# Side-chain swaps in a nanobody against ribonuclease VapC

The target, ribonuclease VapC from a Candidatus Woesearchaeota archaeon: MKQTDIKCLDSSVWLAYFLEESIEAKKIIEGDDIIVISTLSLFEIKKRILLMKKDPLPALQFAKQRSKILAPGQIITEKAAEISVENKLGAIDSLIYATAEFSKAELITGDNDFRGLQNVKIIA

The starting nanobody, numbered sequentially along its chain: QVQLVESGGGLVQAGGSLRLSCAASGSISSFPWMGWYRQAPGKQRELVAAILLGKDINYADSVKGRFTLSRDNAKNTVYLQMNSLKPEDTAVYYCNVNSGLGYWGQGTQVTVSS

Predicted complex (target, then binder):
């Protein structure tokens, strides 16, 4: 009867979780929602952890094991271009938003660049 | 701060078994991530087995059916039971716990002779 919500989490939320900086990220990640992650967010997570001079392997495996992984194909990529123009959103953010839209997921993000877009929850 | 001590490594002949232990200085029941990794000479560290949120266990394809990950919350210890060992399993085995940027142990050597 009860349906689990689908959430798309970007790298800002994942990094806040791994750094233990967000109670809300913790509630979502450790809860029962279906989580979607873009391969672009995996790129950003790995890059950020490498810049911190740490081993990214456990965090990447955690995020992948917890999530359904999507790479942008033709449909997502072409829709992201429209989203980018309509909302003056950068390429990576547009692809991530399009991934969330394709998955019928609420986008969870700590990035204020997504303000005003439908089905976005910005967390502190 | 959590301290980890891996143990149980050693020299074993192919086809043999070993049980690795990772003892934590604090309670492991609340850790969202507990995993075993290994690094062979000249290779990158790779996942062997991990448990997510106390229930979702993932094994590397190369060890499925041979290795079993388990935990004992009363002893704050994570185990890796390794059966049907092959020379290719020779590596230093590392434990990692917590939320993915967590804590690493010092490693325990496993050597499988042919």
């Amino acid at each position: 009867m009860k349906q689990t919500d689908i959430k798309c989490l970007d790298s800002s939320v994942w990094l806040a979780y791994f750094l233990e900086e967000s109670i809300e990220a913790k509630k979502i990640i450790e809860g029962d929602d279906i989580i979607v992650i873009s391969t672009l967010s995996l790129f950003e997570i790995k890059k950020r952890i490498l810049l911190m001079k740490k081993d990214p392997l456990p965090a990447l495996q955690f995020a992948k094991q917890r999530s359904k992984i999507l790479a942008p194909g033709q449909i997502i990529t072409e829709k992201a271009a429209e989203i980018s123009v309509e909302n003056k959103l950068g390429a990576i953010d547009s692809l991530i938003y399009a991934t969330a839209e394709f998955s019928k997921a609420e986008l969870i993000t700590g990035d204020n660049d997504f303000r005003g877009l439908q089905n976005v929850k910005i967390i502190a | 701060q959590v301290q980890l001590v891996e143990s149980g490594g050693g020299l074993v002949q192919a086809g043999g078994s070993l049980r690795l232990s990772c003892a934590a200085s604090g309670s492991i029941s609340s850790f969202p991530w507990m995993g075993w990794y290994r690094q062979a000479p000249g290779k990158q560290r790779e996942l062997v087995a991990a448990i997510l949120l106390g229930k979702d266990i993932n094994y590397a394809d190369s060890v499925k059916g041979r290795f079993t990950l388990s935990r004992d919350n009363a002893k704050n210890t994570v185990y890796l039971q390794m059966n049907s060992l092959k020379p290719e399993d020779t590596a230093v085995y590392y434990c990692n716990v917590n939320s993915g940027l967590g804590y690493w142990g010092q490693g325990t050597q496993v050597t499988v002779s042919s």

The site was mostly helical. One target stretch presented Leu57, Pro58, Gln61, Phe62, Gln65 and Arg66, beside a hydrophobic patch of Phe18, Leu19 and Ile49 and the acidic Glu30 and Asp55. The nanobody met it with all three CDR loops and part of its framework. All structures and binding changes here were computed by a model, not observed.

Each round was compared with the parent sequence, the best design up to that point. Swapped residues were always the binder's.

## Round 1: Trp33Tyr/Leu101Phe

Trp33Tyr/Leu101Phe was predicted to favor complex formation strongly. In CDR1, Tyr33 kept tryptophan's packing against target Gln61, Phe62 and Gln65, adding hydrogen bonds to Gln65 and the Gln61 backbone. In CDR3, Phe101 covered target Phe18, Leu19 and Ile49 as leucine had, and also reached Met52. The larger ring plausibly filled this patch better, though either swap could have driven the gain. Both were carried forward.

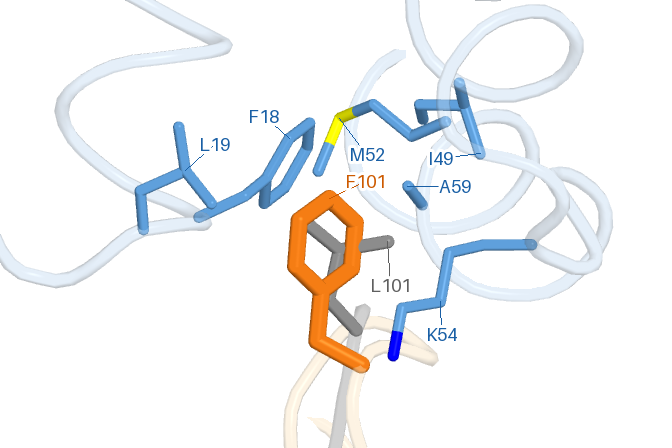
Leu101Phe near target Phe18, Leu19, Ile49 and Met52, with the old side chain gray, the new one orange and target residues blue. Throughout, dashed lines are the polar contacts of just the one model drawn; the description keeps to bonds found in a majority of the models.

## Round 2: Tyr33Trp/Leu53Asn

Predicted binding after Tyr33Trp/Leu53Asn was much weaker. Tryptophan preserved the packing at position 33 but lost tyrosine's hydrogen bonds. In CDR2, Leu53 had rested against target Glu30, whereas the polar Asn53 found no steady partner. The pair was discarded.

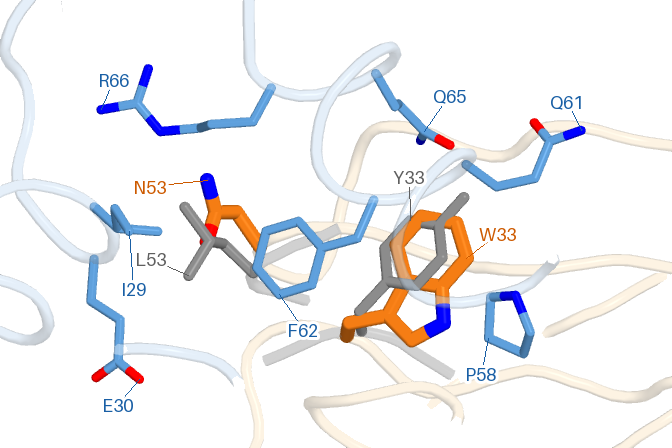
Tyr33Trp/Leu53Asn with target Glu30, Gln61, Phe62 and Gln65.

## Round 3: Leu52Phe/Phe101Leu

The Leu52Phe/Phe101Leu change hurt modelled binding severely and was dropped. In CDR2, Phe52 kept leucine's contacts with target Phe62 and Gln65 but traded Arg66 for Gln61, while Leu101 fell short of target Met52. Binder Tyr33 also lost its hydrogen bonds, perhaps crowded by the new ring.

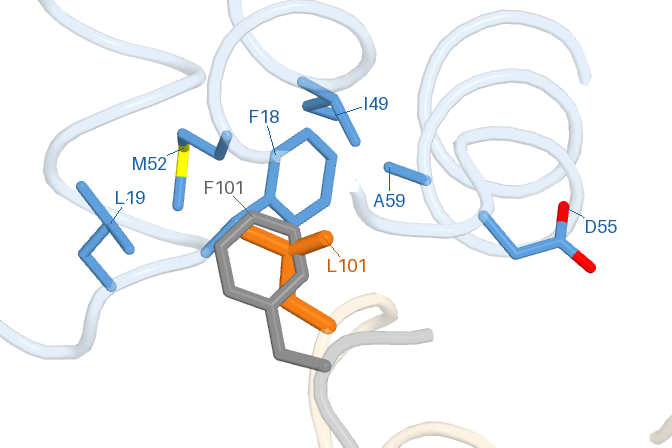
Phe101Leu among target Phe18, Leu19, Ile49 and Met52.

## Round 4: Ala50Tyr/Asn58Thr

Modelled with the target, the Ala50Tyr/Asn58Thr variant seemed a far weaker binder and was set aside. In CDR2, Ala50 had only grazed target Gln65, whereas Tyr50 lay against Gln61, Phe62 and Gln65. Thr58 replaced asparagine's packing on target Gln65 with a hydrogen bond. However, binder Tyr33 lost its hold on target Gln61, suggesting that the two tyrosines competed for one surface.

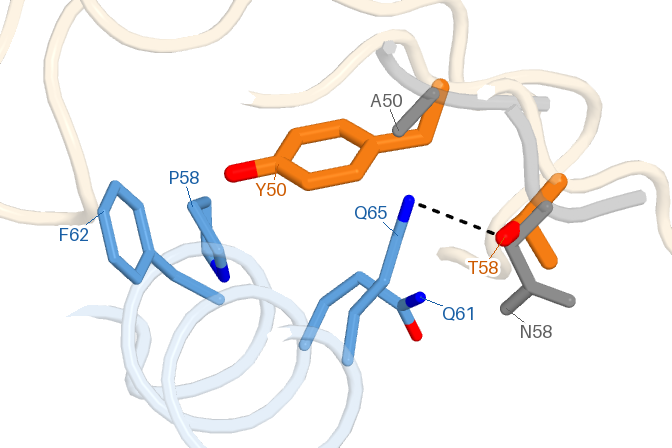
Ala50Tyr/Asn58Thr beside target Gln61, Phe62 and Gln65.

## Round 5: Asp56Asn/Ser99Gly

Asp56Asn/Ser99Gly seemed inconsequential for predicted binding, and the parent sequence stayed. In CDR2, Asn56 retained aspartate's backbone hydrogen bond to target Gln65 and added another. In CDR3, Gly99 gave up serine's packing on target Phe18 and its backbone bond with Ala59. Gains and losses may have cancelled.

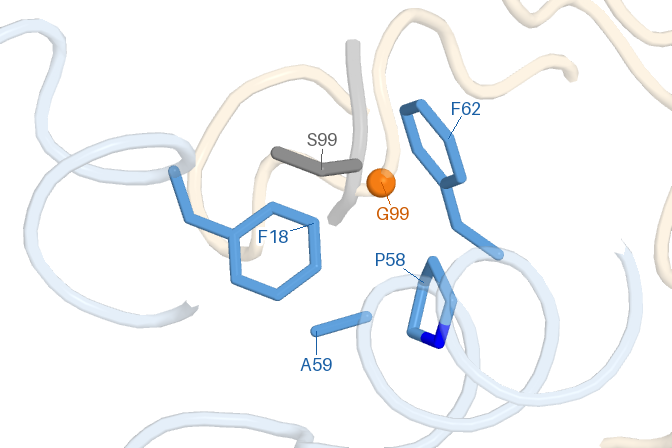
Ser99Gly near target Phe18, Pro58, Ala59 and Phe62.

## Round 6: Ile51Leu/Asn96His

Ile51Leu/Asn96His likely favored complex formation, according to the model, and both swaps were kept. In CDR3, Asn96 had by now only skimmed target Pro58, but His96 packed against it, as flat rings often do with proline. In CDR2, Leu51 lost isoleucine's faint contact with target Gln65. Binder Lys55 also gained a salt bridge to target Asp32, so histidine could not be given sole credit.

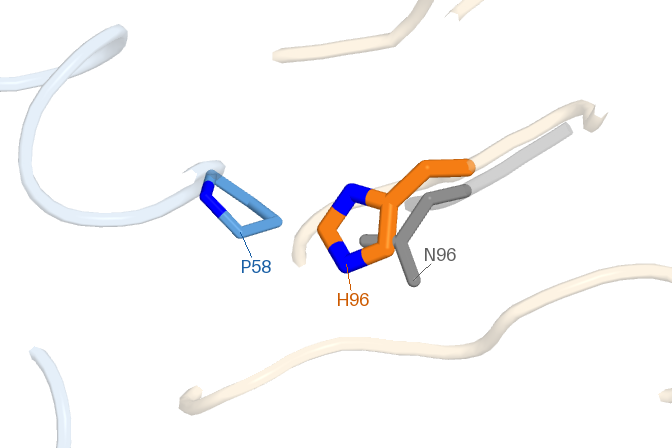
Asn96His next to target Pro58.

## Round 7: Tyr33Trp/Phe101Leu

Computed binding after Tyr33Trp/Phe101Leu was much weaker, and the swaps were dropped. Trp33 again lacked tyrosine's hydrogen bonds, and Leu101 missed target Met52 and Lys54, both now within phenylalanine's reach. This reversal of round 1 confirmed the pair's modelled value without separating its members.

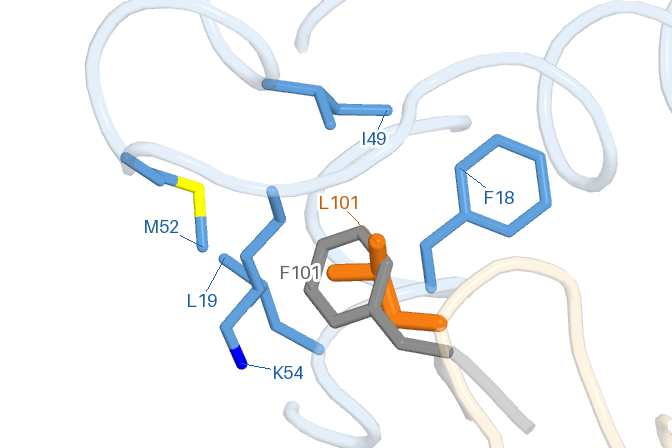
Phe101Leu with target Phe18, Leu19, Ile49, Met52 and Lys54.

## Round 8: Asn98Glu

The Asn98Glu change hurt predicted binding and was not retained. In CDR3, Asn98 had packed against target Phe62, while Glu98 made no lasting contact, and binder Tyr33 lost its bond to the target's Gln61 backbone. A carboxylate, costly to strip of water, probably suited this nonpolar surface poorly.

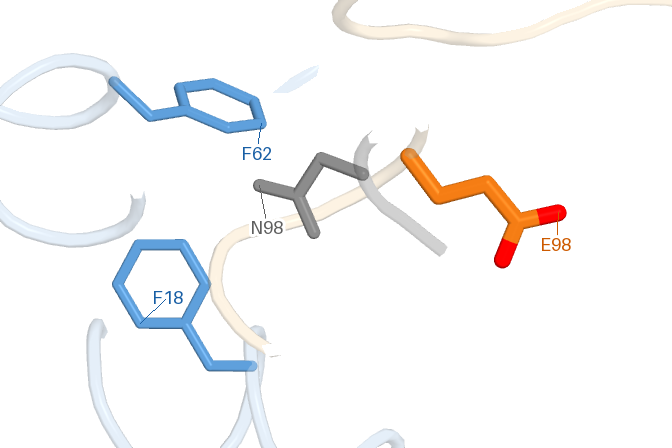
Asn98Glu near target Phe18 and Phe62.

## Round 9: Tyr33Phe/Leu53Val

The modelled Tyr33Phe/Leu53Val variant seemed no different as a binder, so the parent sequence stood. Phe33 kept tyrosine's packing without its hydrogen bonds, and the shorter Val53 let go of target Glu30. Neither loss appeared decisive, although a new bond from binder Asp56 to target Gln65 may have compensated. Ring shape therefore perhaps mattered more at position 33 than the hydroxyl.

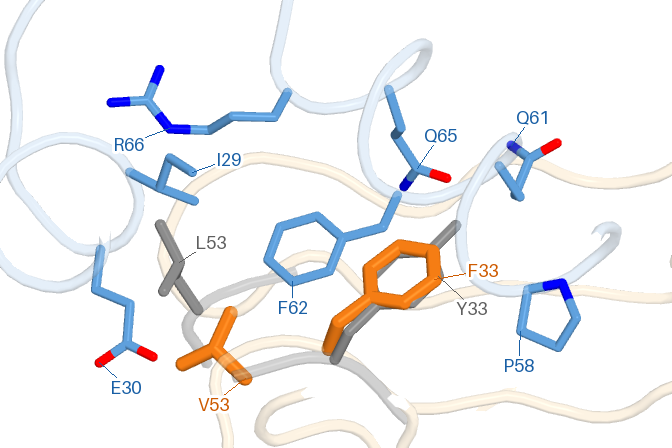
Tyr33Phe/Leu53Val with target Glu30, Gln61, Phe62 and Gln65.

## Round 10: Asn58Leu/Phe101Arg

Placed in the parent sequence, Asn58Leu/Phe101Arg seemed highly unfavorable to predicted binding and was discarded. Leu58 only brushed target Gln65, where asparagine had packed. Arg101 abandoned the hydrophobic patch, merely grazing target Phe18 and Glu20, presumably because its charge preferred water. Binder Tyr33 lost its hydrogen bonds too.

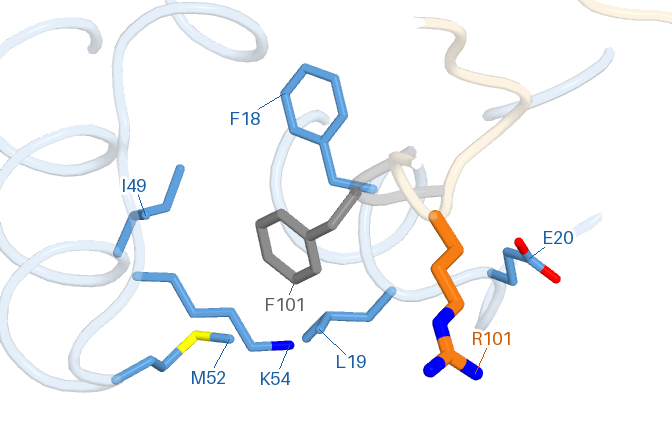
Phe101Arg near target Phe18, Leu19, Glu20, Ile49 and Met52.

## Round 11: Asn98Met

Asn98Met was predicted to favor complex formation and was carried forward. Where asparagine had packed only on target Phe62, methionine also reached Phe18, Pro58 and Ala59. Its flexible, nonpolar chain apparently filled the space among them, consistent with glutamate's poor showing here. Because the swap came alone, the gain was its own.

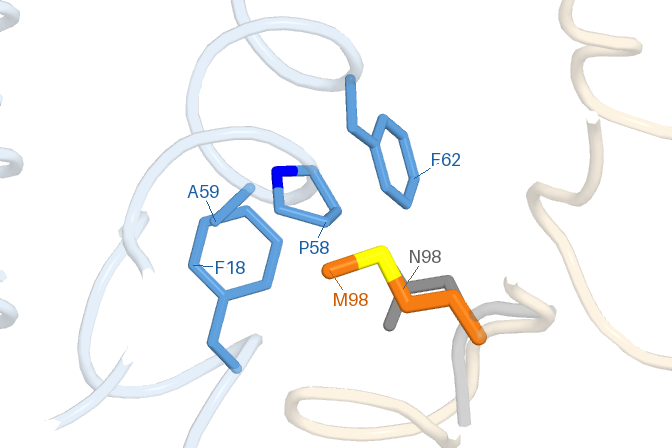
Asn98Met among target Phe18, Pro58, Ala59 and Phe62.

## Round 12: Tyr33Trp/Phe101Arg

Binding after Tyr33Trp/Phe101Arg was expected to be far weaker, and neither swap was kept. Trp33 lost tyrosine's hydrogen bonds and its packing on target Gln65. Arg101 left the hydrophobic patch for a salt bridge with target Glu20, while binder Arg45 lost its bridge to target Asp55. The new ion pair apparently could not repay these losses.

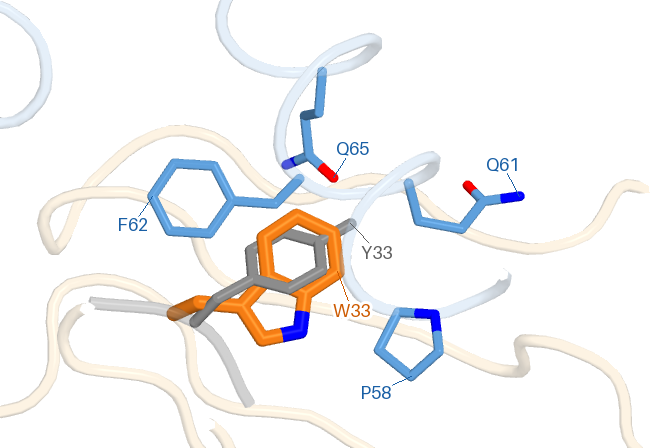
Tyr33Trp beside target Pro58, Gln61, Phe62 and Gln65.

## Round 13: Asp56Ile/His96Phe

The Asp56Ile/His96Phe change hurt computed binding and was set aside. Ile56 lost aspartate's backbone hydrogen bond to target Gln65. Phe96 made only glancing contact with target Pro58, where histidine had packed, and binder Tyr37 slipped off that proline too. Greater hydrophobicity thus brought no closer fit at either position.

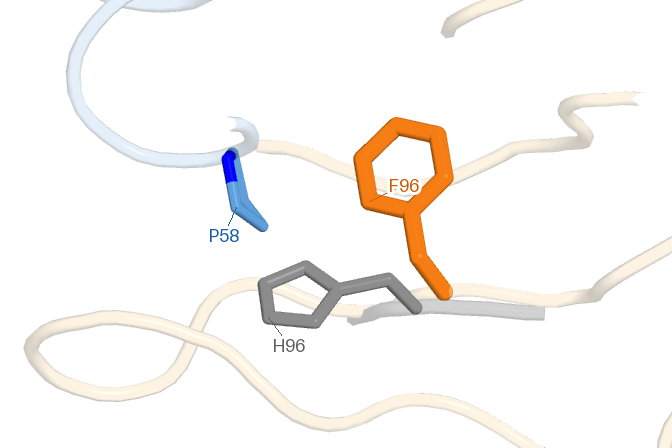
His96Phe next to target Pro58.

## Round 14: Tyr33Lys

The Tyr33Lys variant seemed a weaker binder in the model and was dropped. Lys33 hydrogen-bonded to target Gln61 and touched Phe62, but lost tyrosine's packing on Gln61 and all contact with Gln65. Together with round 9, this suggested that a ring's broad face counted for more here than hydrogen bonding.

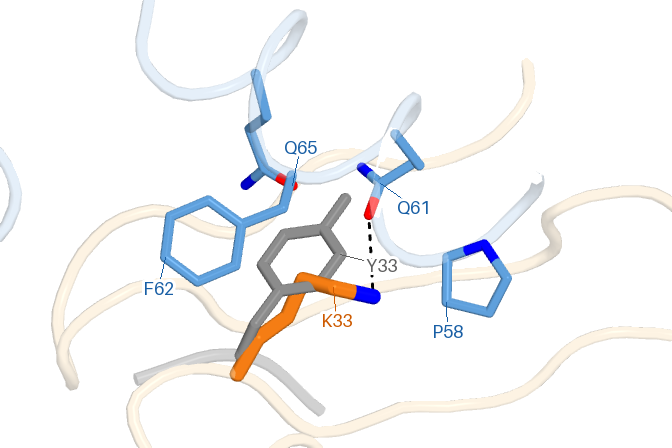
Tyr33Lys with target Pro58, Gln61, Phe62 and Gln65.

## Round 15: Leu52Arg/Met98Arg

Leu52Arg/Met98Arg seemed very unfavorable to predicted binding and was discarded. The model could not place this variant reliably, so its contacts offered no explanation. Both original residues had packed on target Phe62, and Leu52 also against Arg66, so burial of charge and repulsion were possible causes.

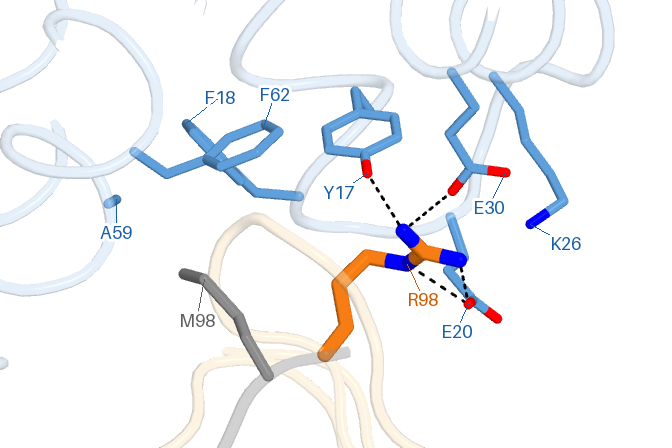
Met98Arg near target Phe18, Glu20, Ala59 and Phe62.

## Round 16: Ala50Ile/Asp56Gly

Ala50Ile/Asp56Gly was predicted to disfavor complex formation strongly and was not adopted. In the parent sequence, both positions made backbone hydrogen bonds to target Gln65. Ile50 scarcely reached it, Gly56 lost contact, and binder Tyr33 again released target Gln61. Bulk at position 50, as in round 4, or glycine's flexibility may have displaced the loop.

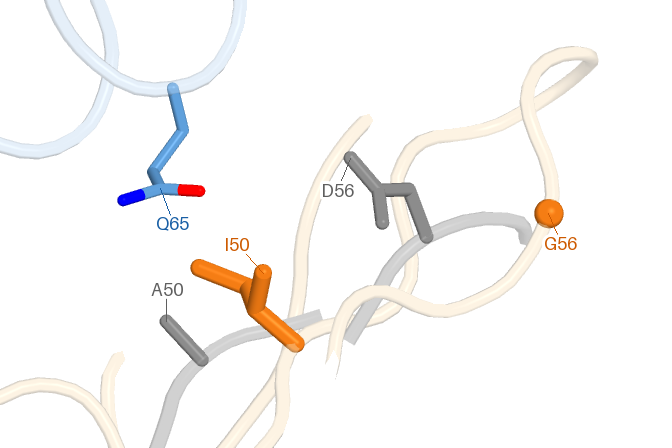
Ala50Ile/Asp56Gly beside target Gln65.

## The resulting design

The best design overall combined Trp33Tyr/Ile51Leu/Asn96His/Asn98Met/Leu101Phe: QVQLVESGGGLVQAGGSLRLSCAASGSISSFPYMGWYRQAPGKQRELVAALLLGKDINYADSVKGRFTLSRDNAKNTVYLQMNSLKPEDTAVYYCHVMSGFGYWGQGTQVTVSS

It was predicted to bind far better than the starting nanobody, with a confidently modelled interface.

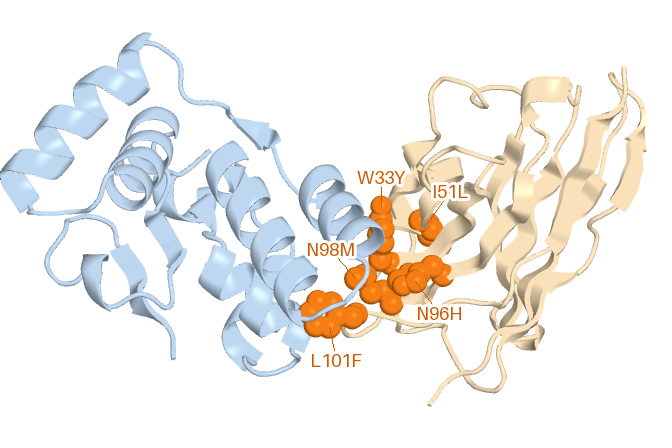
The whole final complex, with the target pale blue, the binder pale orange and side chains that differ from the start as orange spheres.

## What the target wants from a binder

The predictions favored close nonpolar packing from CDR3. Binder Met98 fitted among target Phe18, Pro58, Ala59 and Phe62, and Phe101 covered Phe18, Leu19, Ile49, Met52 and Lys54. Binder His96 and framework Tyr37 and Trp104 met target Pro58, while framework Arg45 paired with target Asp55.

Against target Gln61, Phe62 and Gln65, the predictions favored a six-membered aromatic ring at binder position 33, with its hydroxyl apparently optional. In CDR2 they were consistent with a small residue at 50, leucine at 52, aspartate or asparagine at 56 and asparagine at 58, all contacting target Gln65.

The clearest predicted liabilities were glutamate at binder position 98 and lysine at 33, each tested alone. Tryptophan at 33, leucine or arginine at 101, arginine at 52 or 98, and bulk at 50 or 52 also accompanied predicted losses, though only in paired swaps. Overall, the model favored filling the target's nonpolar surface without introducing charge there or crowding the ring at position 33.